# Designing a nanobody against a CBS domain-containing protein

The target is a CBS domain-containing protein from Burkholderiaceae.

Target sequence, possibly a single domain: MHHVHEIMSRDVVNVTPNDTIQHAAELMRRYDVGSLPVCQNHRLIGMITDRDLAVRALSTGCPANTPVRDFASTDVQWCFDDDDVDAVQQRMATAQVRRMPVVDHDKNLVGALSLGDIATRADSASRDEVANTLEGVSQPRMH

Starting nanobody, numbered sequentially along the chain: EVQLVESGGGVVQPGGSLRLSCVASRIISNLNDMAWYRQTPGNQRDWLATIVTGRPLKYADSVKGRFTVSRDNAKNTVYLQMNSLRPEDTALYYCRDGDNDYWGQGTLVTVSS

Folding the sequences together gives this model.
Amino acid sequence: MHHVHEIMSRDVVNVTPNDTIQHAAELMRRYDVGSLPVCQNHRLIGMITDRDLAVRALSTGCPANTPVRDFASTDVQWCFDDDDVDAVQQRMATAQVRRMPVVDHDKNLVGALSLGDIATRADSASRDEVANTLEGVSQPRMH
Amino acid sequence: EVQLVESGGGVVQPGGSLRLSCVASRIISNLNDMAWYRQTPGNQRDWLATIVTGRPLKYADSVKGRFTVSRDNAKNTVYLQMNSLRPEDTALYYCRDGDNDYWGQGTLVTVSS
Repeated sequence: MHHVHEIMSRDVVNVTPNDTIQHAAELMRRYDVGSLPVCQNHRLIGMITDRDLAVRALSTGCPANTPVRDFASTDVQWCFDDDDVDAVQQRMATAQVRRMPVVDHDKNLVGALSLGDIATRADSASRDEVANTLEGVSQPRMH
Repeated sequence: EVQLVESGGGVVQPGGSLRLSCVASRIISNLNDMAWYRQTPGNQRDWLATIVTGRPLKYADSVKGRFTVSRDNAKNTVYLQMNSLRPEDTALYYCRDGDNDYWGQGTLVTVSS
């Protein structure tokens, strides 16, 4: 059994409710992510997605300095850092999410788990065998 | 304005049991993400147990096997059953609504011979 903290990404970028949607979009572009956790005082309170920005903000002509809080969802799919990875993977599949914020038991944001992170862990023994066979030419980790 | 009220604390001998209750205001429409913490003077709050709808119950290692969290939605109440109490369990016990970040005022548990 593996826990989320063993494979999660720890360098997680987030926004606050007062950050601008322009800043959120810039972070999405810079870090190649489609969603960002929204935090206040380190506590996870929501999520904002590139779909939120395109469909809800841009389509209505909202100024670039509009606050994230106006578009963030508070119905957030999240997991604990000590959750079982396989159980979280099933929740991600059911909820149709590819990236999930990770919190500690105080609900502070401590990481993010992506399907790429799970795929890299699931393939680590297989990757070692493939790398040994292919002399270092491999389809590497997804993240 | 009062969202969570803890009760059931008291003085008990080592090895004894107590059941704590956390009654939620009707403003809290469900008890989907509820947790128990405790705090001793001069220390940070320690997480003890969490109940999230549809997920396995979670316990801190220090209380696993001795404490049980449960929920009665009809009474809008979360419980912490504490068995095999030790002097180290002496603390002010809090419940928290994780969705809304509401905290109760706490109920005092003293384990002393």

Every structure and effect on binding here is a model's prediction, presumably reasonable but never measured.

## The CDR loops facing target Arg43, Trp78 and Lys107

Step 1, I28M/V52E/G98L, is predicted to bind more weakly than the start, which remains the working design. In CDR2, Glu52 lies against target Trp78, where valine only grazed Trp78 and Phe80, and a carboxylate may suit that aromatic surface poorly. In CDR3, Leu98 keeps glycine's backbone hydrogen bond to target Arg43, but binder Arg96 loses its bond to the backbone of target Asp106. CDR1 position 28 makes no lasting contact either way.

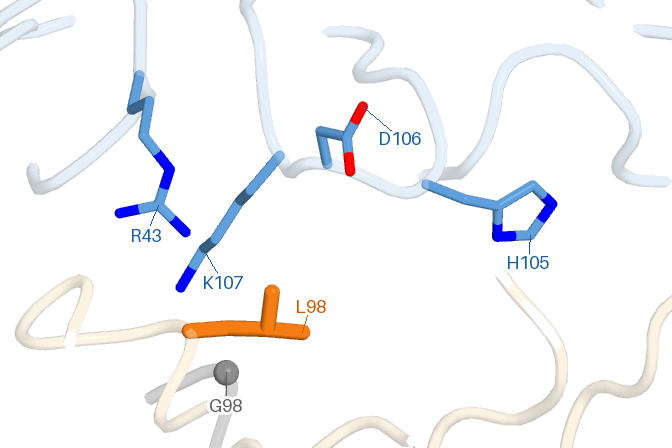
G98L near target Arg43, Asp106 and Lys107, with the old residue gray, the new one orange and target residues blue. These views use one predicted model apiece and draw its polar contacts as dashes; the text follows the consensus of the predictions, so the two can differ.

In step 2, T50S/D99W/D101Q, predicted affinity decreases sharply. CDR3's Trp99 reaches target Leu44, Ile45, Val76 and Trp78, whereas aspartate only skimmed Arg43 and Lys107. Gln101, however, gives up the salt bridge to target Arg43, which may matter more than the added packing. CDR2's Ser50 stays as peripheral as threonine.

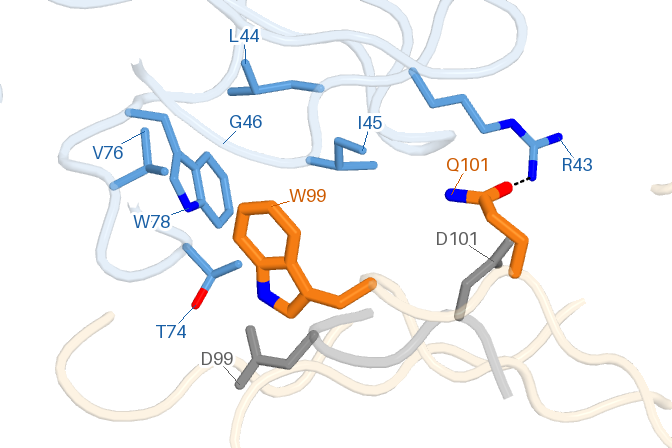
D99W/D101Q with target Arg43, Leu44, Ile45, Val76 and Trp78.

Step 3, D33N/R55I/D99S, underperforms badly in silico. It removes the charge that pairs CDR1's Asp33 with target Lys107, and the CDR2 arginine that rests on target Trp78 and hydrogen-bonds to its backbone. The variant cannot be placed reliably, so its new contacts are unknown.

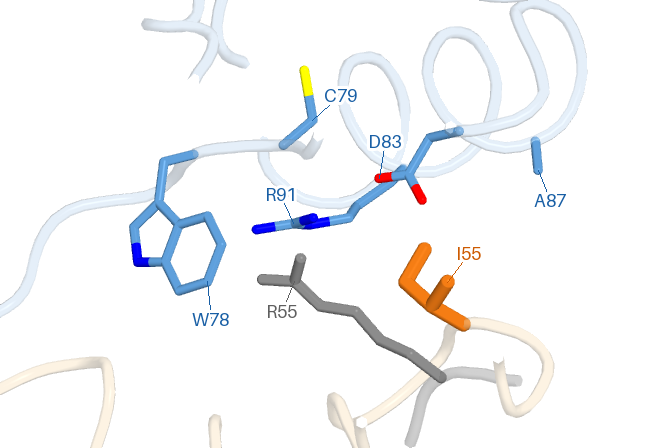
R55I beside target Trp78, Cys79 and Arg91.

Step 4 alters CDR3 alone, with R96Y/G98Q/D99T, and is computed to be strongly unfavorable. Replacing binder Arg96 removes a positive charge near target Arg43, but also the side chain bonded to the backbone of target Asp106. With no trustworthy binding geometry, the cause stays open.

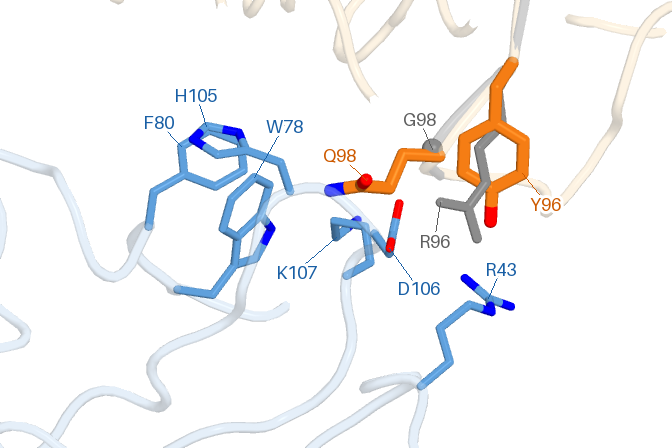
G98Q/R96Y laid onto the earlier design's pose, near target Arg43, Asp106 and Lys107.

With D33V/V52T/G98R, step 5 is predicted to bind much more weakly. The pose is uncertain, but valine cannot replace Asp33's salt bridge to target Lys107, and Arg98 adds positive charge where the binder previously met target Arg43. Both could plausibly hurt.

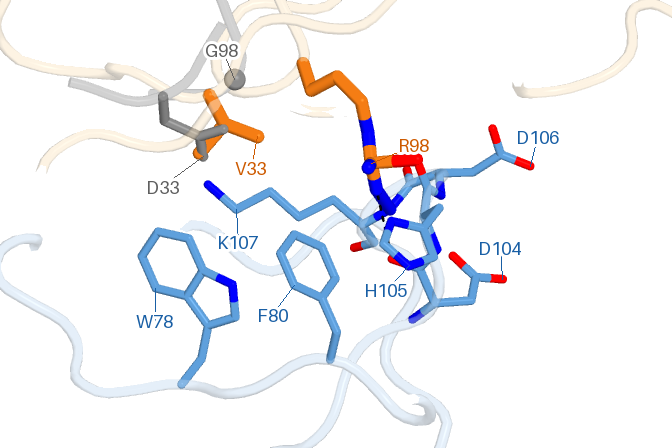
G98R/D33V with target Trp78, Phe80, Asp106 and Lys107.

Step 6, R96K/G98I/D99G, underperforms in silico. Lys96 exchanges a backbone hydrogen bond for a salt bridge with target Asp106, Ile98 retains the backbone bond to target Arg43, and Gly99 stays marginal. Binder Val52 even settles onto target Trp78, so the contacts do not explain the decline.

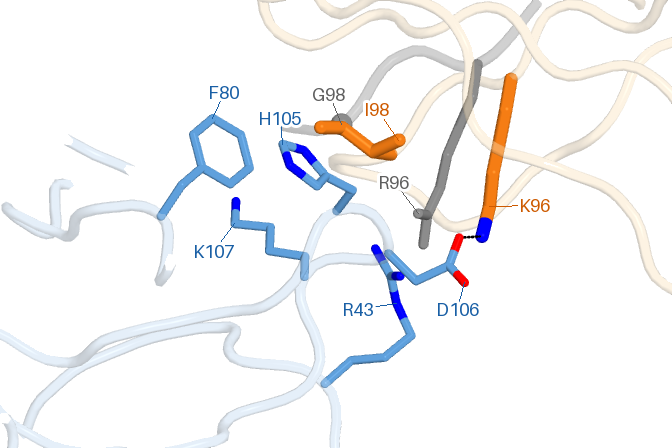
R96K/G98I near target Arg43, His105 and Asp106.

## Target Trp78, Phe80 and the neighboring aspartates

Step 7 makes D33S/K58R/R96Y, and predicted affinity decreases steeply. In the working design, CDR2's Lys58 lies against target Phe80 and His105 and forms salt bridges with Asp82 and Asp83. Arginine preserves that charge in a different shape, but the other substitutions remove partners of target Lys107 and Asp106. No dependable pose emerges, and no single substitution can be blamed.

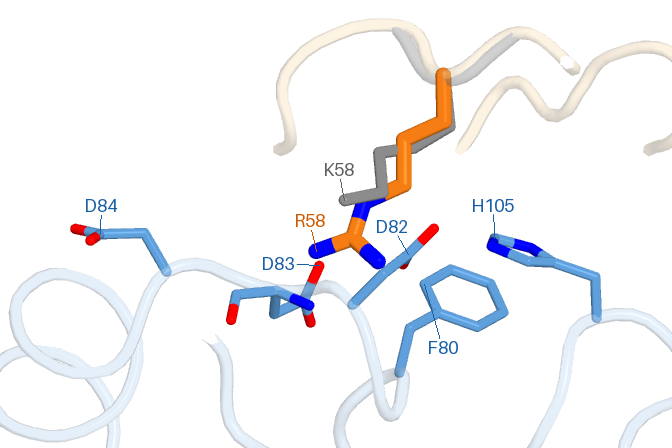
K58R laid onto the earlier design's pose, among target Phe80, Asp82, Asp83 and His105.

Step 8, V52I/R55W/G98M, is predicted to bind more tightly and becomes the working design. Ile52 sits against target Trp78 and Phe80, which valine only brushed. Trp55 gives up arginine's hydrogen bond but covers those rings and target Arg91, with no like charge beside it. Met98 keeps the backbone bond to target Arg43 and adds contact with Asp106, although binder Arg96 loses its bond to that residue's backbone. Fuller packing is a likely explanation, with the individual contributions unresolved.

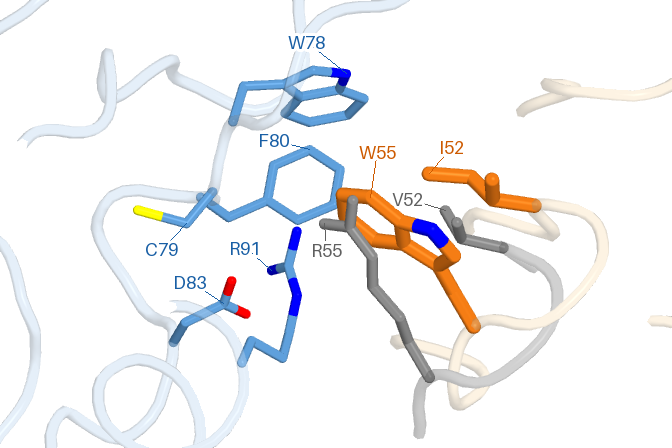
R55W/V52I with target Trp78, Phe80 and Arg91.

Step 9 adds D33N/I52P/D99N and is computed to be unfavorable. Binder Asp33 and Asp99 each pair with target Lys107 in the working design. The asparagines contact target Trp78 instead, leaving Asn99 a backbone hydrogen bond to Lys107. Pro52 touches only target Phe80, and binder Trp55 comes off the aromatic pair. Lost charge pairing and looser aromatic coverage may outweigh the contacts gained elsewhere.

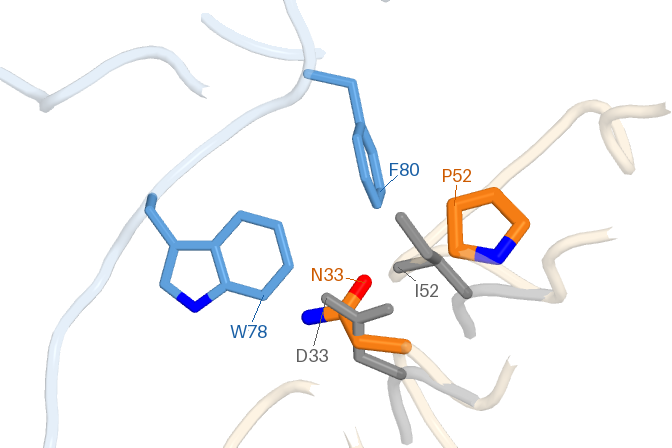
D33N/I52P by target Trp78 and Phe80, with the old binder laid onto the new pose.

Step 10, I52M/W55Y/M98D, underperforms by a wide margin in silico. It replaces the CDR2 side chains covering target Trp78 and Phe80, and puts an acid where methionine met target Asp106. Repulsion there is conceivable, but the complex is too uncertain to tell.

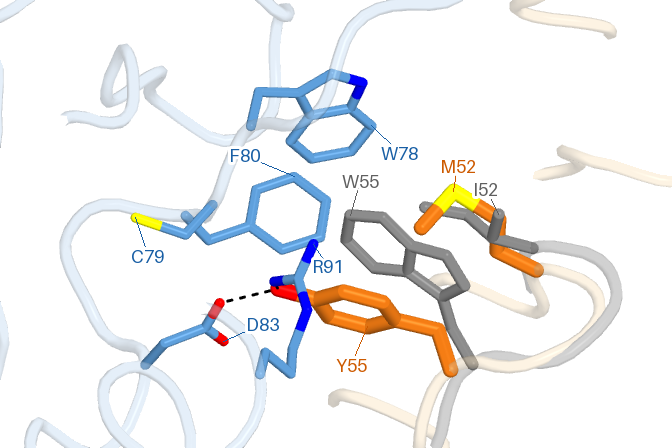
W55Y/I52M near target Trp78, Phe80 and Arg91.

For step 11, I52V/M98L/N100Y, predicted affinity decreases greatly. Val52 still meets the target's aromatic pair, and CDR3 position 100 stays out of steady contact. Leu98 holds the backbone bond to target Arg43 but lacks methionine's packing against Asp106. Binder Asp33 also loses its salt bridge to target Lys107, and framework Tyr37 its hydrogen bond to target Asp106, suggesting a looser hold on that loop.

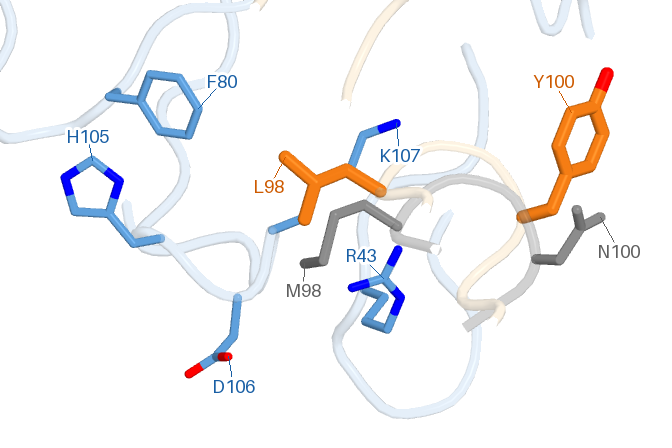
M98L/N100Y with target Arg43, Asp106 and Lys107.

Step 12, D33W/I52V/W55R, outperforms the working design in silico and replaces it. Trp33 trades the salt bridge for broad contact with target Trp78, Phe80, Val103 and Lys107, a surface whose rings and aliphatic atoms should suit an indole. Binder Thr50 now engages target Phe80 and His105, while binder Lys58 leaves Phe80 and binder Arg96 loses a salt bridge to target Asp106. Positions 52 and 55 revert to their starting residues: Val52 still meets both aromatic side chains, and Arg55 recovers its bond to the backbone of target Trp78. Trp33 and Met98 are the substitutions carried forward.

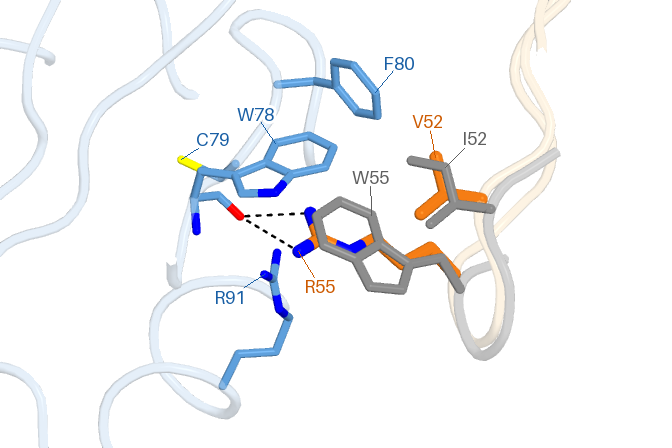
W55R/I52V beside target Trp78, Phe80 and Arg91.

## Around the target's His105–Lys107 loop

Step 13, W33L/T53I/M98K, is predicted to bind far more weakly. Leucine offers less surface than Trp33, and lysine adds positive charge at a position whose backbone bonds to target Arg43 and Lys107. CDR2's Thr53 had no stable contact to lose. These are only clues, since the variant has no reliable placement.

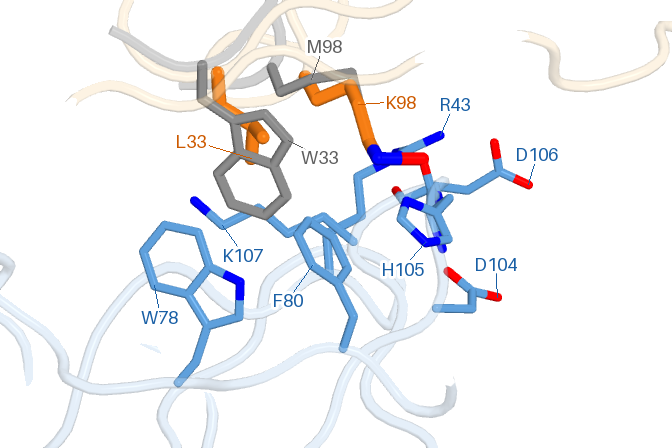
M98K/W33L with target Arg43, Trp78, Phe80 and Lys107.

T50R/R96K/D101A, step 14, is computed to be highly unfavorable. Arg50 keeps a hydrogen bond to target His105 and gains salt bridges with Asp82 and Asp83, but binder Lys58 loses its own to those aspartates, so the arginine appears merely to displace it. Meanwhile Ala101 forfeits the salt bridge to target Arg43, and Lys96 still holds a like charge nearby.

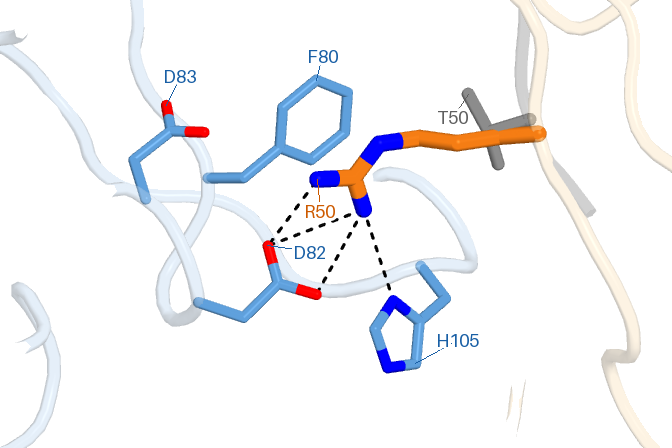
T50R among target Phe80, Asp82, Asp83 and His105.

In step 15, W33M/R55W/M98R, predicted affinity decreases heavily. There is no credible pose to inspect. Trp55 was compatible with the gain in step 8, so suspicion falls more on losing the indole at binder position 33 or bringing Arg98 toward target Arg43 and Lys107.

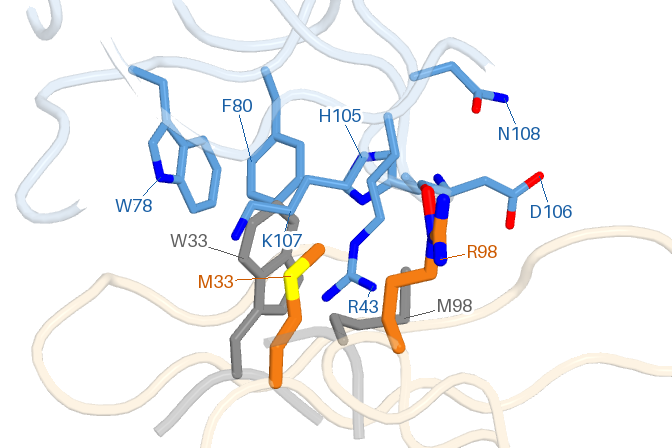
M98R/W33M near target Arg43, Trp78, Phe80 and Lys107.

Step 16, N32D/W33F/M98D, substantially underperforms in silico. Phe33 retains target Trp78, Phe80 and Lys107 but does not reach Val103. Asp98 keeps only the backbone bond to target Arg43, and CDR1 position 32 remains unengaged. Binder Thr50 slips off target His105 and binder Lys58 loses its bond to the backbone of target Asp82. Contacts regained by Lys58 and Arg96 apparently do not compensate.

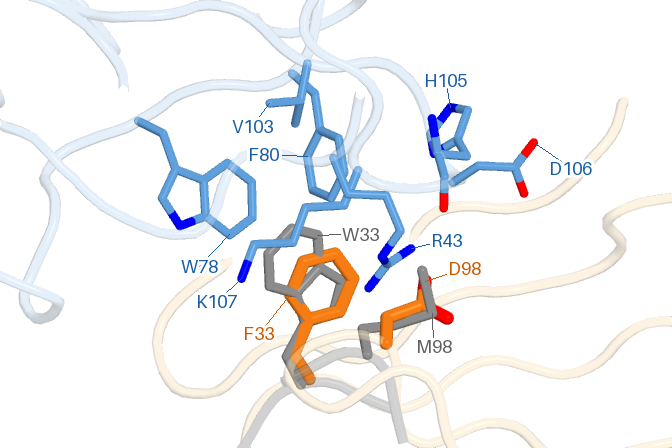
W33F/M98D with target Arg43, Trp78, Phe80, Val103 and Asp106.

## The interface as a whole

The best design is that of step 12: EVQLVESGGGVVQPGGSLRLSCVASRIISNLNWMAWYRQTPGNQRDWLATIVTGRPLKYADSVKGRFTVSRDNAKNTVYLQMNSLRPEDTALYYCRDMDNDYWGQGTLVTVSS

It differs from the start only by D33W/G98M and is predicted to bind much more tightly, with a confidently modelled interface. The gain belongs to the pair, since neither substitution is tested alone.

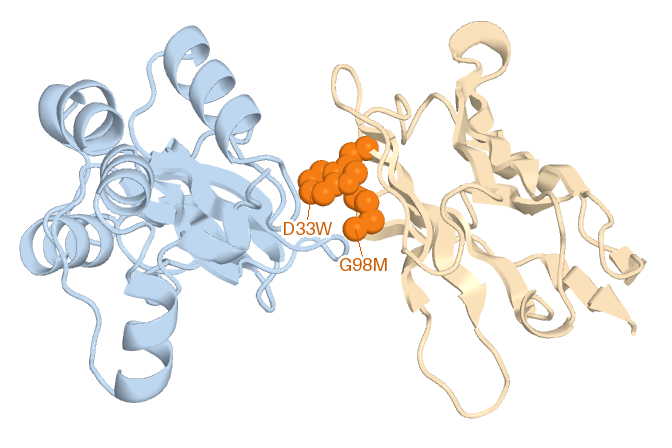
The final complex, with the target pale blue, the binder pale orange and the D33W/G98M side chains as orange spheres.

The predictions favor a large aromatic at binder position 33, with tryptophan spanning target Trp78, Phe80, Val103 and Lys107. At 98 they favor flexible, uncharged methionine, lying against target Asp106 while its backbone bonds to Arg43 and Lys107. Compact Thr50 and Val52, together with Arg55, complete the binder's cover of the aromatic pair, and Thr50 joins framework Tyr37 and Trp47 around target His105. The favored charge pairs are binder Lys58 with target Asp82 and Asp83, and binder Asp101 with target Arg43.

Because substitutions always come in groups, the cautions are tentative. The predictions disfavor variants with a charge at 98, a smaller replacement for Trp33, no acid at 101, or an arginine at 50 competing with Lys58.